User: The target is a bacterial GNAT family acetyltransferase, with this sequence: MQALRIFRHVQDTLARYGASAALHDIGCHAVNVIAEFQILRGMTARLRDINDPSLFDAPGFHGRFVSSGELAERYEGAHELSSAFLLEASLRGDRCYALFEGDALASYGWYSNLPSPIDEHFVLHFARVYTYMYKGYTLPAYRGMRLHAVGMCRALREFTAEGKAGLISYVQSNNFASLRSVARMGYRIFGEVYLLRVGGRRLTYATKSCRDYDFRVEPTARPRRGDRSLPRVSGSRESP

The starting design is a minibinder of 69 residues: MDRYISASRIFDRDDDDYTIFQLRFGNNTFLAMLDKDGDIFIERDDGYWYRVPFADETKRYLIRLIASV

Where does it sit?

Expert: Mainly against the target's helical surface around Gly69 and from Ser83 to Arg92, with binder strands also meeting a loop near the target's C-terminus, around Arg224. Every structure and binding effect here comes from computation, not measurement. Mutations are always in the binder, and the partners that binder residues contact belong to the target.

User: What does Phe25 to Arg do, in the third strand?

Expert: Predicted binding is weaker, so the starting design stays. Phe25 rests against the target's Ser68, Ala72, Leu86 and Leu87. The arginine candidate cannot be placed reliably, but a charge probably suits this largely nonpolar patch poorly.

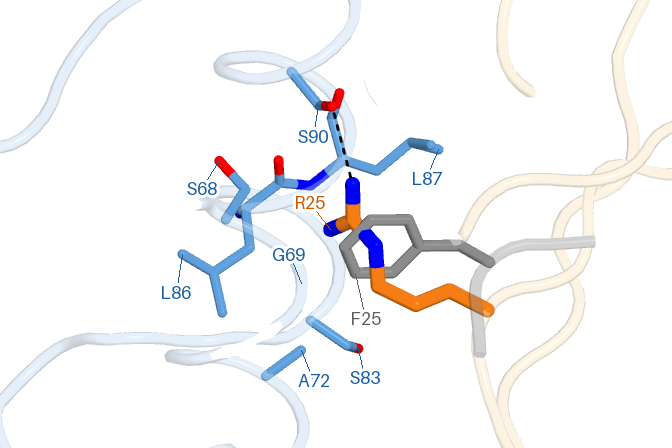
Phe25 to Arg near the target's Ala72, Leu86 and Leu87, with the old side chain gray, the new one orange and target residues blue. Dashes in these pictures mark polar contacts in a single prediction; the discussion ignores those that don't recur across predictions.

User: How about Ile5 to Met, Met33 to Ile and Arg44 to Gly together?

Expert: The calculation strongly disfavors them. In the starting design, Ile5 lies against Leu87, Met33 against Arg224, and Arg44 forms a salt bridge with Glu88. Glycine cannot make that bridge, but with no dependable model of the complex, no single mutation can be blamed.

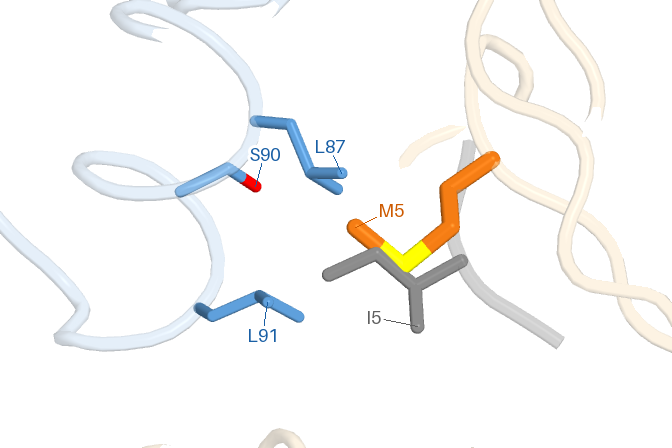
Ile5 to Met beside the target's Leu87, Ser90 and Leu91.

User: And Glu43 to Tyr, Trp49 to Phe and Tyr50 to His?

Expert: Predicted binding is about the same, so none is kept. Glu43 only grazes Arg232, whereas Tyr43 leans on Gly226. Phe49 keeps the backbone hydrogen bond to Arg224 but moves its ring to Gly226, and His50 takes over the tyrosine's contact with Pro223.

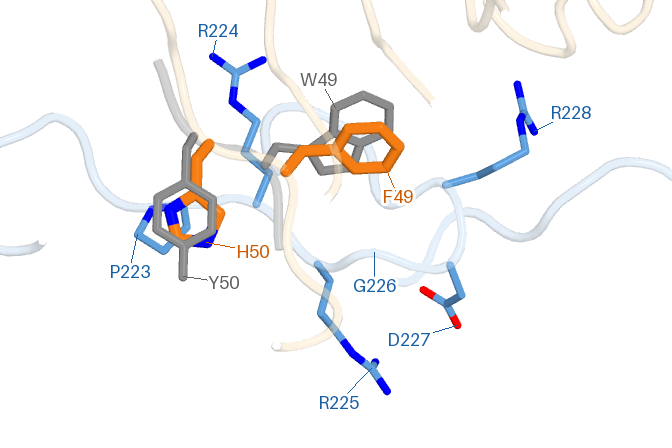
Trp49 to Phe and Tyr50 to His along the target's Pro223 to Arg228.

User: What about Asp2 to Asn, at the N-terminus?

Expert: It makes little difference in silico and is set aside. Asp2 hydrogen-bonds to Ser90 and the backbone of Gly69. Asparagine keeps only the Ser90 bond, while the binder's Tyr4 gains contact with Glu73. The negative charge appears dispensable.

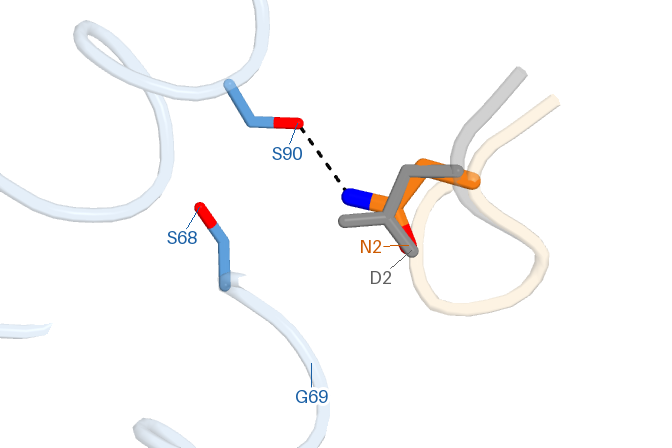
Asp2 to Asn near the target's Ser68, Gly69 and Ser90.

User: What happens with Trp49 to Phe alone, in the sixth strand?

Expert: Predicted binding is stronger, and this becomes the best design so far. The backbone bond to Arg224 survives, the ring shifts from Arg224 to Gly226, and the binder's Tyr4 reaches Glu73. The smaller ring may fit this loop more comfortably. The earlier mutations at 43 and 50, taken together, apparently cancel that benefit.

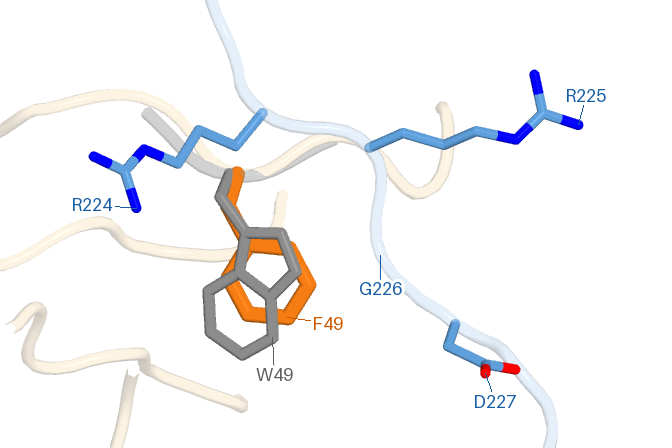
Trp49 to Phe beside the target's Arg224 to Asp227.

User: How does Ala55 to Trp fare, in the loop before the binder's helix?

Expert: It underperforms the best design so far in silico. Both residues make a backbone hydrogen bond to Leu91, and tryptophan adds packing against Arg92 and Gly93. The contacts do not explain the loss, though a bulky ring might strain the binder's loop.

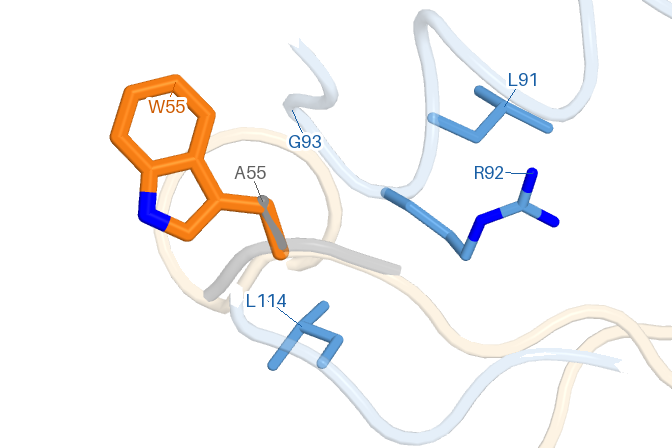
Ala55 to Trp near the target's Leu91, Arg92 and Gly93.

User: Ser8 to Lys with Arg44 to Glu?

Expert: Predicted binding is much weaker. Neither residue at position 8 has a lasting partner. At 44, the salt bridge to Glu88 gives way to two neighboring negative charges, and the binder's Val52 also loses contact with Glu88. Repulsion is the likely cause, although the mutations are not tested separately.

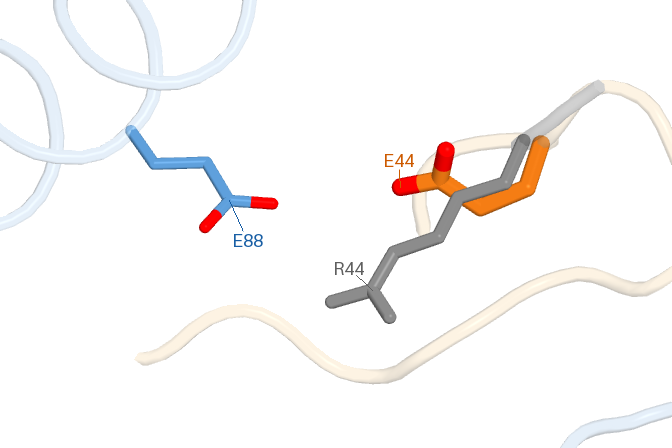
Arg44 to Glu beside the target's Glu88.

User: What about Tyr18 to Phe, in the third strand?

Expert: The calculation shows no real preference, so Tyr18 stays. Tyrosine just brushes Leu230, and phenylalanine has no consistent contact. The binder shifts on the target, but the hydroxyl seems to contribute little.

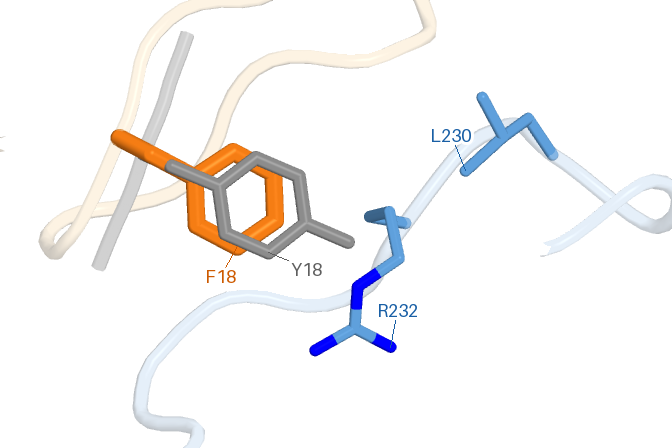
Tyr18 to Phe near the target's Leu230 and Arg232.

User: And Phe25 to Met?

Expert: This candidate is disfavored by the calculation. Methionine still reaches Leu86 and Leu87 but lets go of Ser68 and Ala72, and the binder's Tyr4 loses Ala72 too. Taken with the arginine result, this suggests that the patch needs the breadth of a ring as well as nonpolar character.

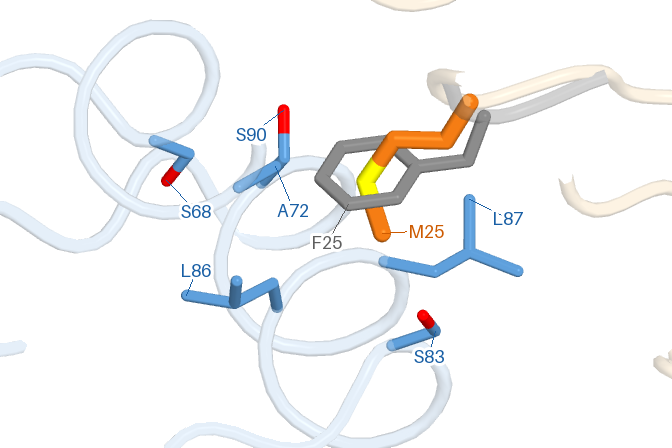
Phe25 to Met among the target's Ser68, Ala72, Leu86 and Leu87.

User: What do Asp12 to Ser and Asn28 to Lys do?

Expert: Predicted binding hardly changes, and neither is kept. Position 12 gives up a faint contact with Val233. Asn28 hydrogen-bonds to Glu76 and Ser83, whereas lysine only skims them and forms no salt bridge with the glutamate. Those hydrogen bonds appear not to be essential.

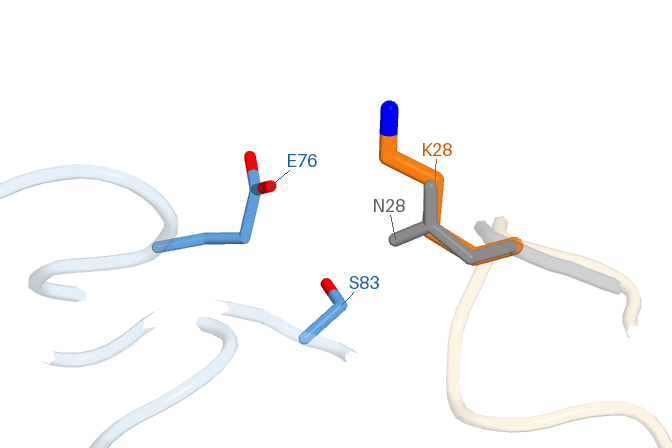
Asn28 to Lys near the target's Glu76 and Ser83.

User: How about Ile42 to Val, Arg44 to His and Ala55 to Tyr?

Expert: Together they underperform in silico. Val42, like the isoleucine, makes only light contact around Leu91. His44 replaces the Glu88 salt bridge with a hydrogen bond, and Tyr55 keeps the backbone bond to Leu91. Either the lost charge pair or another large ring at 55 could be responsible.

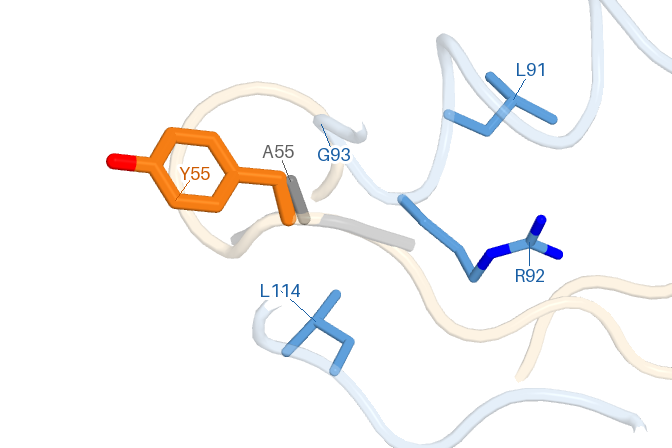
Ala55 to Tyr near the target's Leu91, Arg92 and Gly93.

User: Met33 to Ala with Val52 to Trp?

Expert: The pair is heavily disfavored by the calculation, and no trustworthy placement emerges. Met33 has only a marginal contact with Arg224, while Val52 nestles against Glu88 and Leu91. Tryptophan may crowd that helix, though shortening Met33 could also unsettle the binder's own fold.

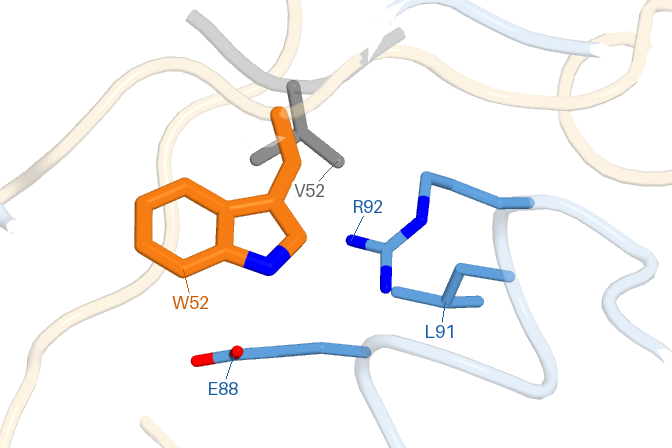
Val52 to Trp beside the target's Glu88, Leu91 and Arg92.

User: What does Tyr4 to Leu do, in the N-terminal loop?

Expert: It gives weaker predicted binding. Tyr4 covers Gly69, Ala72 and Glu73. Leucine misses Ala72, and the binder repositions, gaining a salt bridge from its Arg13 to Asp227 that does not make up the difference. A flat ring probably lies better over the small glycine and alanine.

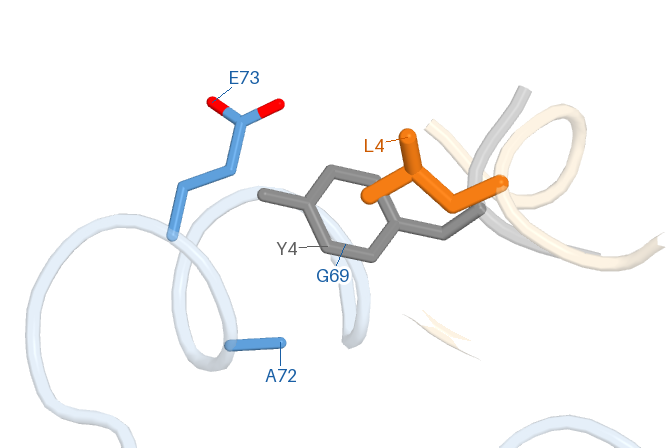
Tyr4 to Leu against the target's Gly69, Ala72 and Glu73.

User: And Leu31 to Met with Phe54 to Val?

Expert: This candidate outperforms by a wide margin in silico and becomes the best design so far. Met31 loses the leucine's slight touch on Arg232, and Val54 sits against Leu91 as the phenylalanine does. Elsewhere, the binder's Ile5 gains Leu91, Leu23 gains Leu87, and Asp17 pairs with Arg224, while Ile20 leaves Leu230 and the Arg44 bridge to Glu88 disappears. A smaller residue at 54 may let the binder settle onto the target's leucines, but neither mutation can be credited alone.

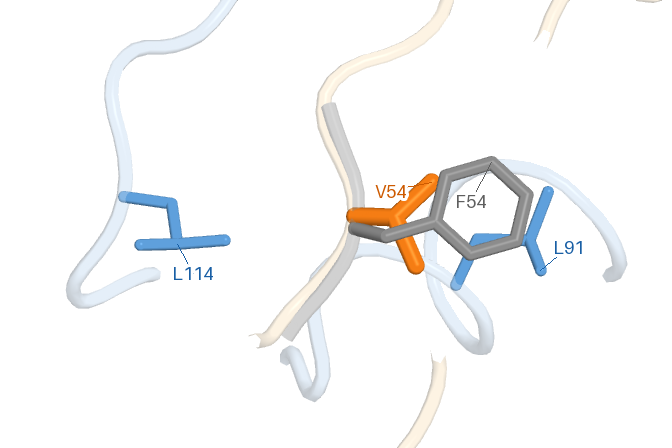
Phe54 to Val near the target's Leu91 and Leu114.

User: What about Ile5 to Leu, Arg13 to Gln and Glu43 to Arg?

Expert: Predicted binding stays level, so these are left out. Leu5 sits more loosely on Leu87 and Leu91 than isoleucine. Positions 13 and 43 start without stable partners, but Gln13 brushes Leu230 and Arg43 hydrogen-bonds to the backbone of Pro231. As the binder moves, new packing on Leu230 may balance lost contacts with Leu91 and Arg224.

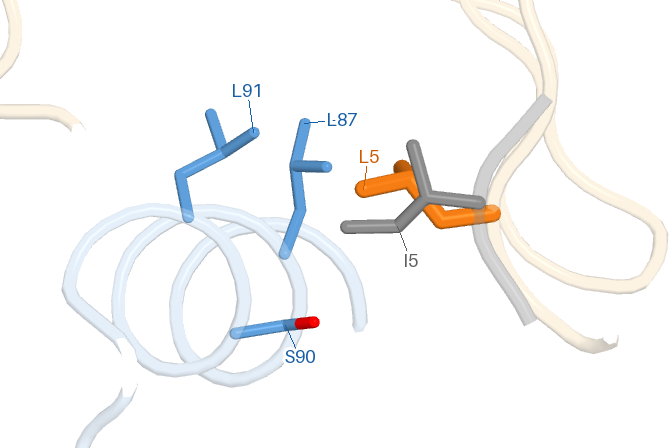
Ile5 to Leu beside the target's Leu87, Ser90 and Leu91.

User: How do Ile42 to Val, Glu43 to Arg and Pro53 to Tyr fare?

Expert: The calculation favors them, and all are carried into a new best design so far. The binder shifts, Val42 loosens the isoleucine's hold on Leu87 and Leu91, and Arg43 lightly meets Val233 and Ser234. Where Pro53 rests on Arg92, tyrosine reaches Leu114 and Pro115. That nonpolar contact is a plausible source of the gain, although Tyr53 is not tested by itself.

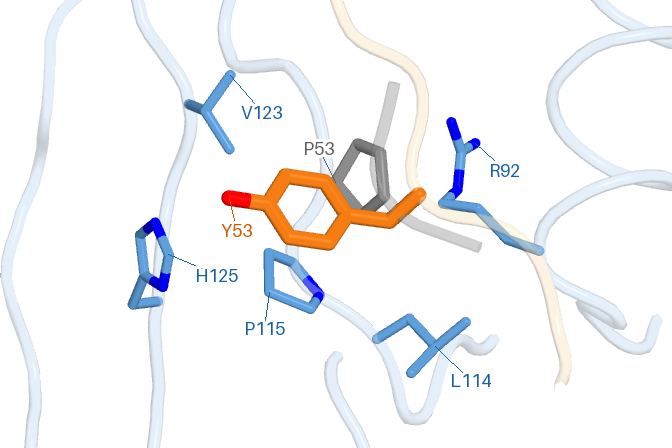
Pro53 to Tyr among the target's Arg92, Leu114, Pro115, Val123 and His125.

User: Asn28 to His with Tyr48 to Leu?

Expert: They perform about equally to the best design so far in silico and are not adopted. His28 preserves the Glu76 hydrogen bond and Ser83 contact, adding packing on Glu76. Leu48 lies closer against Arg222 than the tyrosine, and the binder's position changes. Again, position 28 seems tolerant of different polar residues.

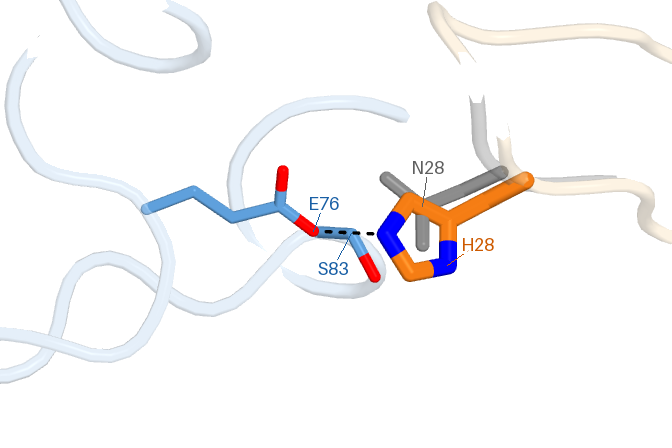
Asn28 to His near the target's Glu76 and Ser83.

User: What about Thr29 to Gly, Arg51 to Thr and Val52 to Ile?

Expert: Predicted binding is far weaker, and the candidate is dropped. Gly29 loses the threonine's hydrogen bond to the Pro240 backbone. Thr51 loses the arginine's backbone bond and close packing with Ala221. Ile52 still meets Glu88 and Leu91, though the binder shifts. The lost attachments to the target's tail may explain the result, but extra bulk at 52 or a sheet loosened by glycine could contribute.

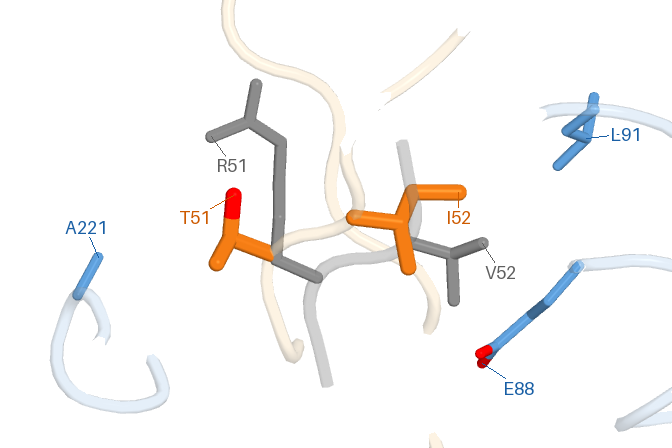
Val52 to Ile and Arg51 to Thr with the target's Glu88, Leu91 and Ala221.

User: Which design comes out best overall?

Expert: The one combining Leu31 to Met, Ile42 to Val, Glu43 to Arg, Trp49 to Phe, Pro53 to Tyr and Phe54 to Val. Its predicted binding is far stronger than that of the starting design, and its interface is modelled with confidence.

Its sequence is: MDRYISASRIFDRDDDDYTIFQLRFGNNTFMAMLDKDGDIFVRRDDGYFYRVYVADETKRYLIRLIASV

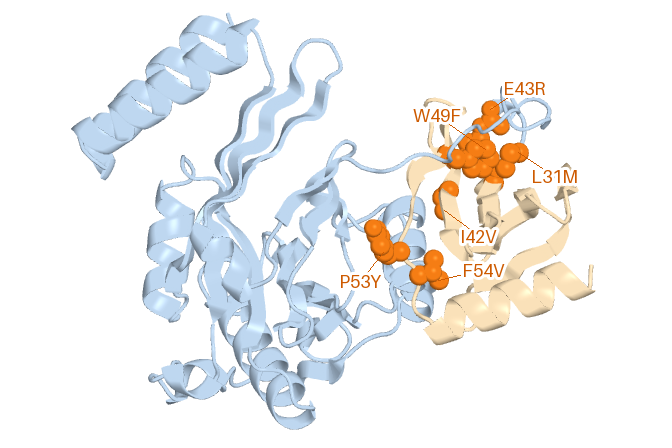
The whole final complex, with the target pale blue, the binder pale orange and side chains that differ from the start as orange spheres.

User: What does this target want from a binder?

Expert: The predictions favor nonpolar cover for the target's Leu87 and Leu91, supplied by the binder's Ile5, Leu23, Phe25, Phe30, Val52 and Val54. They favor aromatic rings at binder positions 4 and 25, both reaching the target's Ala72, and phenylalanine over tryptophan at 49, beside the target's C-terminal loop. Valine at 54 and tyrosine at 53, the latter against the target's Leu114 and Pro115, belong to favored combinations, so their individual value is less certain.

Backbone hydrogen bonds from the binder's Arg51 to Ala221 and from Ala55 to Leu91 look worth preserving, while binder positions 2 and 28 accept the polar substitutions tried. The calculations argue against arginine or methionine at 25, leucine at 4 and a large ring at 55. More tentatively, they argue against enlarging Val52 or placing a negative charge at 44 beside the target's Glu88, even though the best design does without a salt bridge there.